Scientist: The target is a DUF3846 domain-containing protein from Curtobacterium, possibly a single domain of it: MPLSATKIAPEAGQGFEGTAHNIPAGDTMNKTILTVADAHDIRWHEIDSDVVVLVPCNEPGCYIYGTQHLLTWGDLLQHKASVVTAQDTRIEVAKFAASDEVPESESRWYVSGFLCDDDIRLTPERVAFFTAHYNSAVALAAELNGESH

The starting minibinder has 79 residues: RNFKGGVVMDLKEELFGEYADELSSEEAVVIFNEIYDEYEELLDNGEITSEEFNELVKEDRERLIALQERLRAKEAAAQ

Computed backbone of the complex, before any changes:
Amino acid sequence: MPLSATKIAPEAGQGFEGTAHNIPAGDTMNKTILTVADAHDIRWHEIDSDVVVLVPCNEPGCYIYGTQHLLTWGDLLQHKASVVTAQDTRIEVAKFAASDEVPESESRWYVSGFLCDDDIRLTPERVAFFTAHYNSAVALAAELNGESH
Amino acid sequence: RNFKGGVVMDLKEELFGEYADELSSEEAVVIFNEIYDEYEELLDNGEITSEEFNELVKEDRERLIALQERLRAKEAAAQ
């Protein structure tokens, strides 16, 4: 989209970024970092596409509870409680945080499944694996939502 | 822990090694997320199990939180 949309949030309260600037070669460290308090504070339409956003994780079931999520342009804030994979199949227990785009009523733990390979064969072993882990994931999601005993 | 993937080992040295205290809290989170992304790639490629993935992430998360507390205290004292 915009070719010259390299905008950043003001760094008015921070010291200089002269230390450890080029630490990893990863794409993320070459970008401007914006920190916001929660998902409702994210204004993607006011943020350039090369800005990354840090948001505190306050969801106790999430794998990074107590630190921050890193979001790239347009991302919804997603918590994850479980990731299980068998080679070409991934099952996740996840939750989108409430925000302007995610109503509170829809901010609940859910199970998602994903097949990674378009030539995957559904062997009995793979189906049994998926079924067992799907059932476990459903139980975990219910527990995290307060819907189990 | 000593799996292949020199990228992960390099990132963990940057985050938790001898120069960790030169990071800002925000930079530490960015590096952690790069480590997490590498762990996801290893998981998807079958190089680590889901149990190994979860344990690695949990361990690194705990170390990161402790580091961030130290970095924030250092930054507050400097200003």

Where do they meet?

Colleague: The structures and binding effects here are all computed, not measured. Binder helices 2 and 3 lie across the target's strands, around I33, L54, T67 to L70, V83, T85 and R90. They also reach the target's Y63 to Y65 loop and a helix bearing T28 and M29. Each step is compared with the reference, the best design so far.

Scientist: What does I31W/R61Y do?

Colleague: Binder I31, in helix 2, has no steady contact, while R61, in helix 3, touches target I64 and hydrogen-bonds to the target's Y65 backbone. The predicted effect is strongly negative. W31 reaches target M29, and Y61 keeps the bond, but the pose shifts. The rings may be too bulky, though their effects cannot be separated.

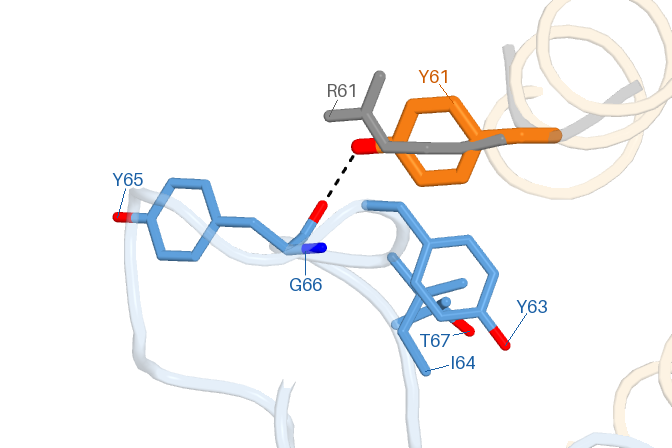
R61Y beside target Y63 to T67, with the old side chain gray, the new one orange and target residues blue. Dashes in these pictures mark polar contacts in a single prediction; the text counts only contacts that most of the models share.

Scientist: And E40D, in helix 2?

Colleague: E40 forms salt bridges with target K80 and R90, but sits near the target's acidic E92. The variant scores above the reference and replaces it. D40 keeps the bridge to R90, while binder N54 gains a hydrogen bond to target Y63. The shorter acid may escape repulsion from E92.

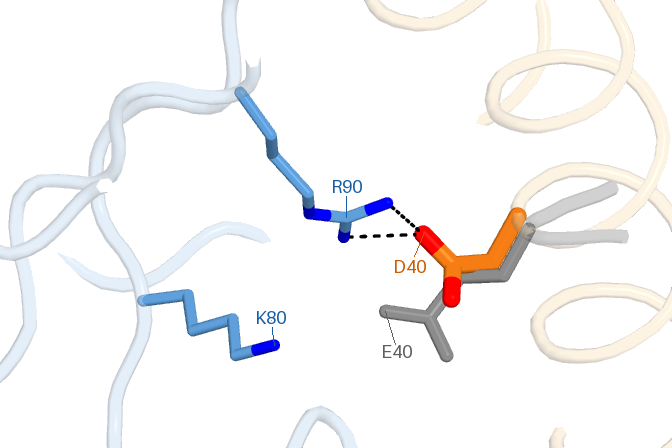
E40D with target K80 and R90.

Scientist: What about R70K?

Colleague: R70, in helix 3, has no lasting contact with the target. The substitution is predicted to be tolerated, without gain, and is not kept. Lysine makes no steady contact either, which probably explains the indifference.

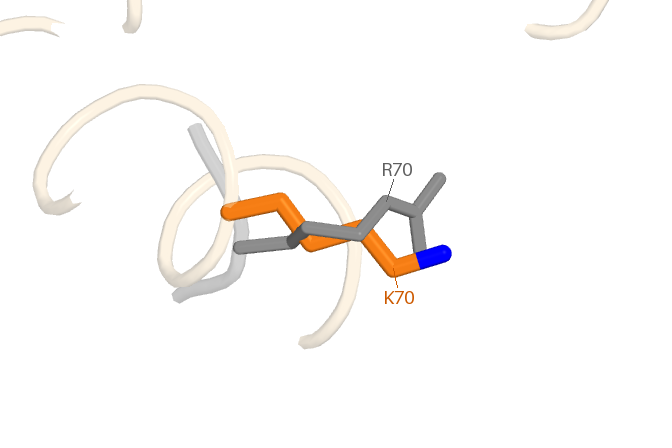
R70K, with no target residue near enough to draw.

Scientist: How does F32L fare?

Colleague: F32, in helix 2, rests against target I64. Leucine is predicted to weaken binding greatly. The contact disappears and the binder shifts, suggesting that leucine lacks the ring's reach.

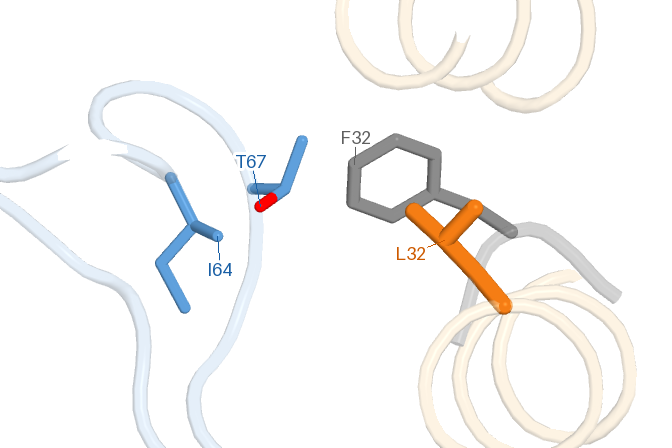
F32L with target I64 and T67.

Scientist: What happens with V30A/R61Q?

Colleague: V30, in helix 2, touches target T28 and L70, and R61 holds the target loop. This pair scores far below the reference. No reliable bound arrangement emerges, so the new contacts are unknown. Lost nonpolar surface or lost positive charge could be responsible.

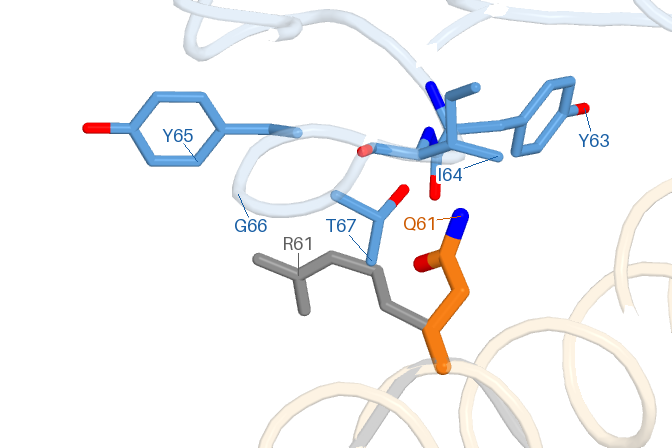
R61Q laid onto the earlier pose, beside target Y63 to T67.

Scientist: And R61V alone?

Colleague: It replaces the arginine that meets target I64 and the Y65 backbone, and is predicted to be very damaging. Valine still touches I64, but the hydrogen bond goes and the pose moves. Nonpolar contact alone seems insufficient here.

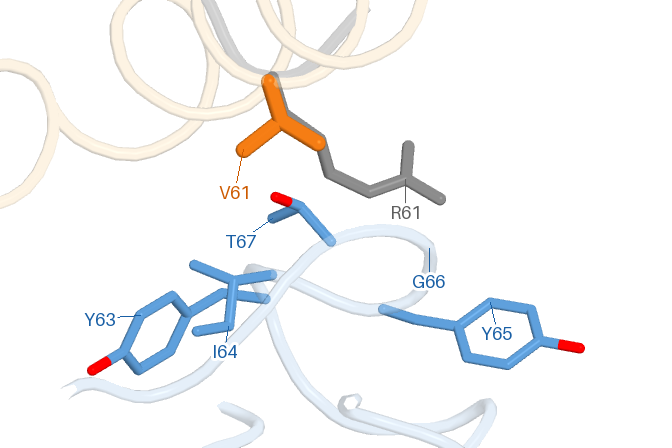
R61V facing target Y63 to T67.

Scientist: What does S50D change?

Colleague: S50, in helix 3, hydrogen-bonds to the backbone of target V83 and T85. The predicted effect is neutral, so serine stays. Aspartate only grazes target V83 and V84, which suggests that the serine's bonds are dispensable.

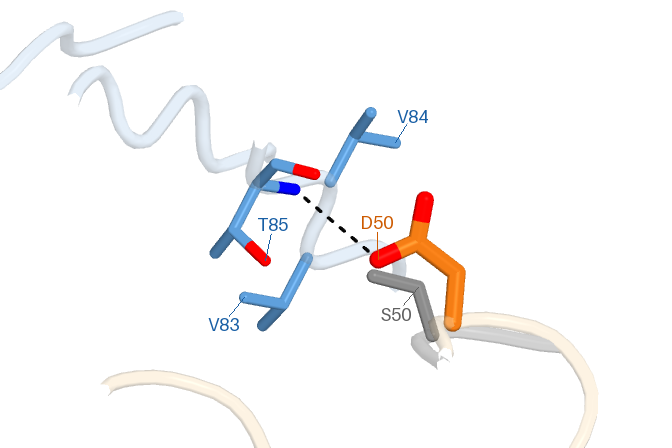
S50D with target V83, V84 and T85.

Scientist: How about N33G/Q68E?

Colleague: Binder N33, in helix 2, touches target L70, and binder Q68, in helix 3, hydrogen-bonds to the target's own Q68. The predicted effect is sharply negative. E68 keeps that bond, but G33 loses its contact, and binder F53 and N54 leave target Y63. Glycine may loosen the helix, or the new charge may fit poorly.

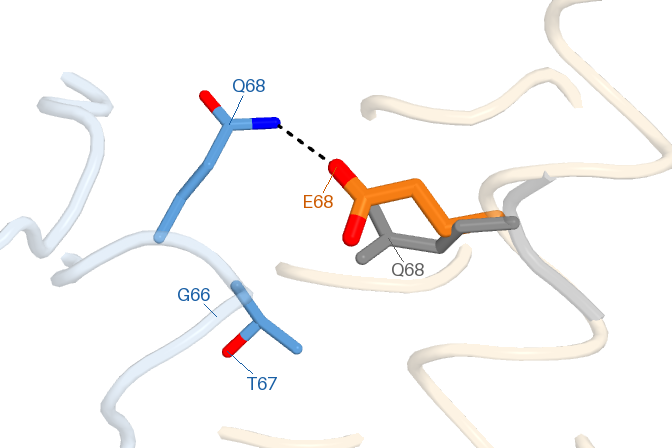
Binder Q68E with target G66, T67 and Q68.

Scientist: What comes of L43F?

Colleague: L43, in helix 2, nestles against target V83 and T85. The variant scores below the reference. Phenylalanine lies against target R90 instead, and in the shifted pose binder F53 and N54 lose target Y63. The ring is probably too large for leucine's place.

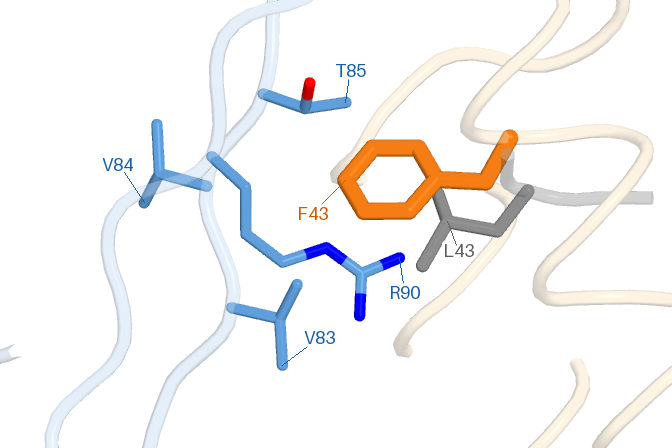
L43F with target V83 to T85 and R90.

Scientist: And F32Y/Q68L?

Colleague: Binder F32 touches target I64, and binder Q68 bonds to target Q68. Together the substitutions are predicted to be severely damaging. The binder has no dependable placement, and this step cannot distinguish the added hydroxyl from the lost amide.

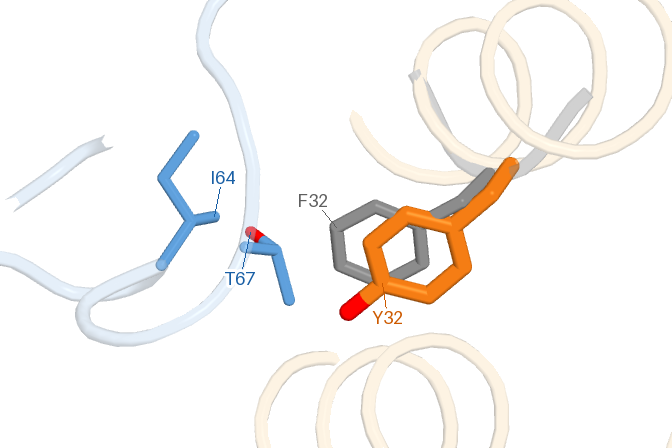
F32Y laid onto the earlier pose, near target I64 and T67.

Scientist: What does Q68L do by itself?

Colleague: It replaces just the glutamine bonded to target Q68, and scores far below the reference. Again no trustworthy pose appears, perhaps because leucine's side chain cannot hydrogen-bond. This could account for the previous result, leaving F32Y's own effect unknown.

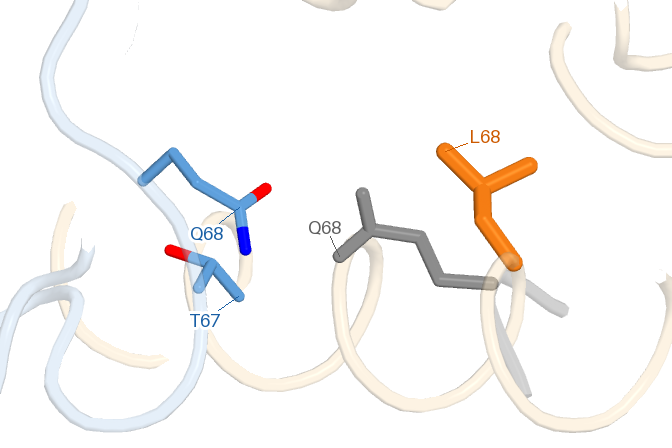
Binder Q68L laid onto the earlier pose, near target T67 and Q68.

Scientist: What about D37G?

Colleague: D37, in helix 2, touches target N22. Glycine is predicted to be tolerated, but is not carried forward. That contact vanishes while binder E34 gains a hydrogen bond to target T28, so the loss may be minor or offset.

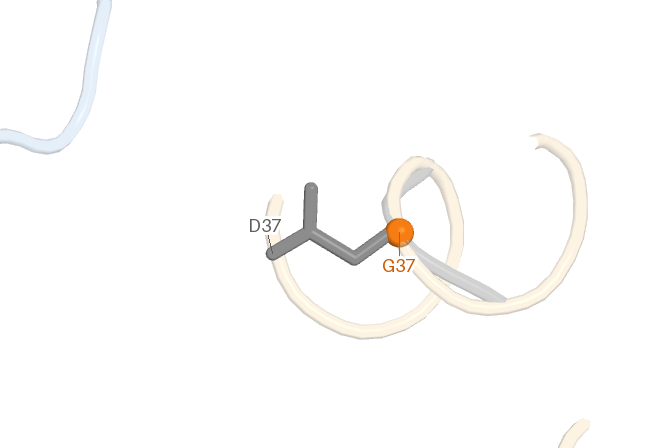
D37G, with the old binder laid onto the new pose and no target residue close enough to draw.

Scientist: And D44E?

Colleague: D44, in helix 2, forms a salt bridge with target R90. The variant scores about level with the reference, which stays. Glutamate preserves the bridge in a shifted pose, so either length of acid appears to serve.

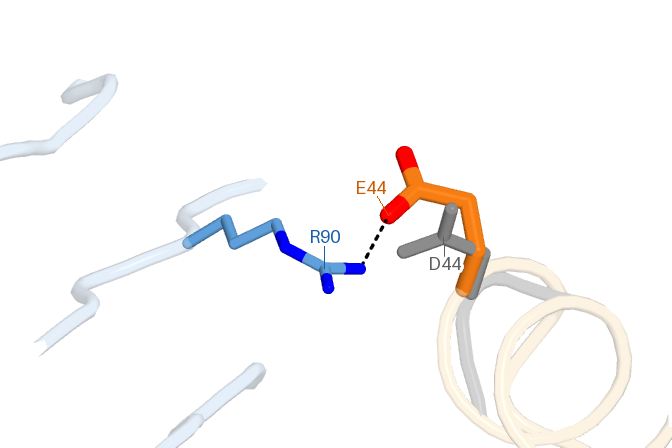
D44E with target R90.

Scientist: How does E26R turn out?

Colleague: E26, in helix 2, lies against target I33 and L54. Arginine is predicted to weaken binding substantially. It keeps both contacts and adds a hydrogen bond to target T35, although the pose shifts and binder I65 leaves target T67. The contacts do not readily explain so large a loss; charge reversal might contribute.

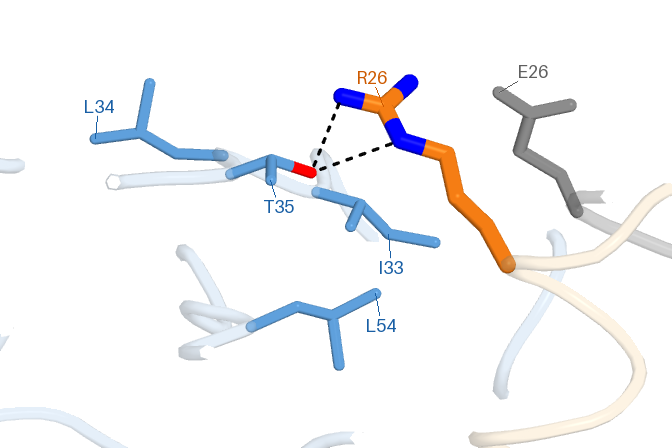
E26R with target I33 to T35 and L54.

Scientist: What is the effect of F32D/L43M?

Colleague: F32 meets target I64, and L43 meets target V83 and T85. The predicted effect is negative. D32 makes no steady contact, M43 retains only T85, and binder R61 loses its backbone bond. Aspartate seems a poor partner for isoleucine, but the contacts leave unexplained why this costs less than F32L.

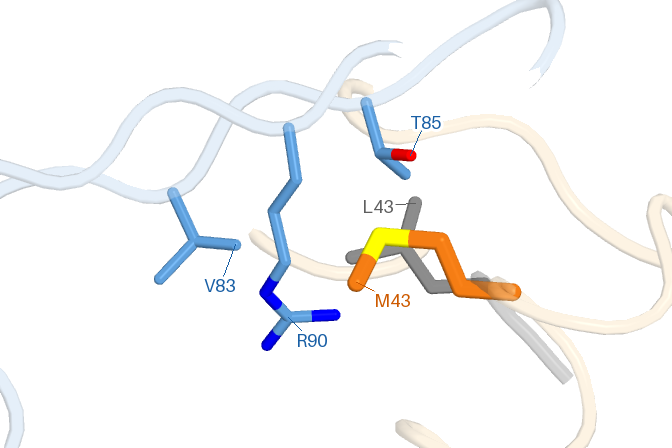
L43M with target V83, T85 and R90.

Scientist: And R61K?

Colleague: R61 leans on target I64 and bonds to the Y65 backbone. Lysine is predicted to be advantageous, and this becomes the reference. In an adjusted pose, K61 bonds to the backbone of both target Y63 and Y65 and touches target I64 and T67. Binder N33 also gains a bond to the target's L70 backbone. A slender, flexible chain ending in an amine may fit the loop better than arginine's broad tip, a ring or a shorter residue.

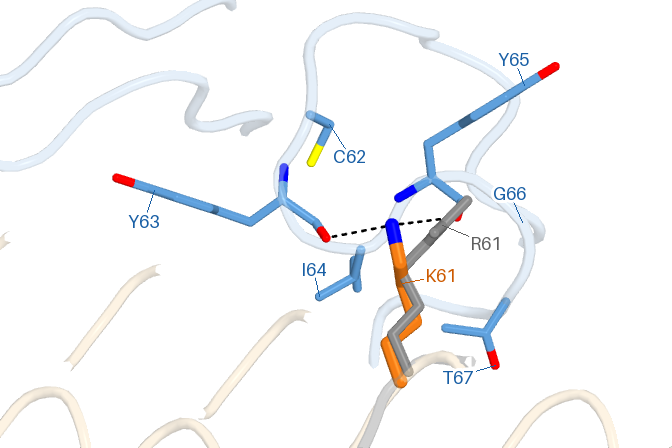
R61K with target C62 to T67.

Scientist: What does E26Q do?

Colleague: E26 still rests on target I33 and L54. The predicted effect is neutral, and glutamate is retained. Glutamine keeps those contacts and bonds to target T35, while binder Q68 loses its bond to target Q68. The negative charge seems unnecessary, so arginine's problem may be its size or positive charge.

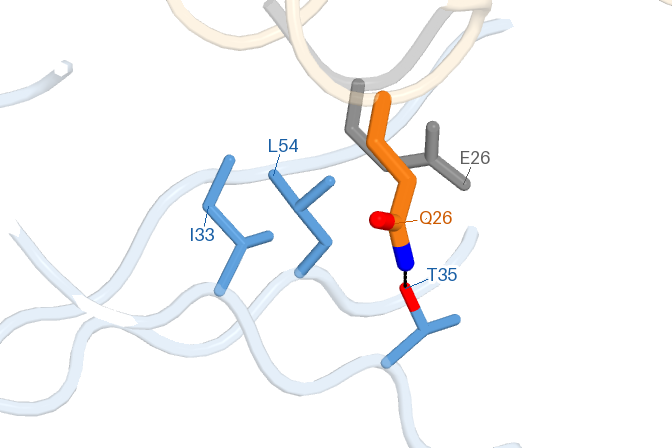
E26Q with target I33, T35 and L54.

Scientist: How about V29S/D44S?

Colleague: V29, in helix 2, touches target L54 and Q68, and D44 pairs with target R90. The combination is predicted to strengthen binding and becomes the reference. S29 keeps the L54 contact and hydrogen-bonds to target Q68, while S44 holds R90 by a hydrogen bond. Binder I31 and I65 also settle against target M29 and T67, respectively. Small hydroxyl groups may suit these polar partners, but neither substitution can take the credit alone.

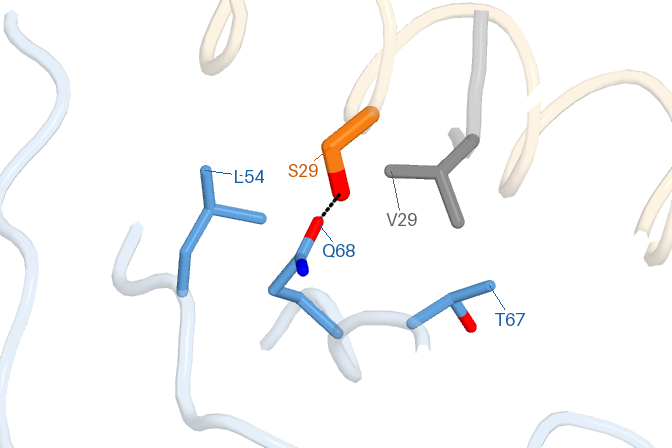
V29S with target L54, T67 and Q68.

Scientist: And S29K?

Colleague: S29 sits against target L54, bonded to target Q68. The variant scores far below the reference. It yields no convincing pose, possibly because lysine overfills a space that accepts valine or serine.

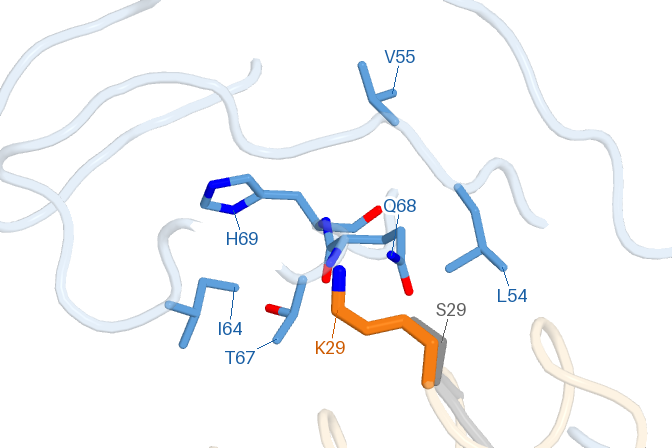
S29K laid onto the earlier pose, near target L54, I64, T67 and Q68.

Scientist: Which design is best overall?

Colleague: The one carrying V29S/E40D/D44S/R61K, which scores far above the start and has a confidently predicted interface: RNFKGGVVMDLKEELFGEYADELSSEEASVIFNEIYDEYDELLSNGEITSEEFNELVKEDKERLIALQERLRAKEAAAQ

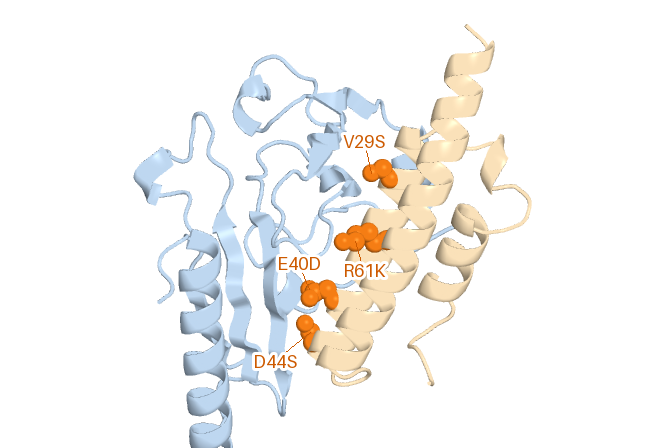
The final complex, with the target pale blue, the binder pale orange and side chains that differ from the start as orange spheres.

Scientist: What does this target want from a binder?

Colleague: The predictions favor lysine at binder position 61 to engage the backbone of the target loop, and phenylalanine at 32 to cover target I64. Around target Q68 they favor neutral hydrogen-bonding groups: glutamine at 68, and serine at 29, the latter judged only alongside serine at 44. Leucine at 43 suits target V83 and T85, while aspartate at 40 and a polar residue at 44 suit target R90. Binder V30 and N33 are prudent to keep, although the evidence comes from paired substitutions, and positions 37, 50 and 70 tolerate the changes tried.

The predictions argue against long, positive side chains at 26 and 29, an aromatic ring at 43, smaller residues at 32, and nonpolar replacements at 61 and 68.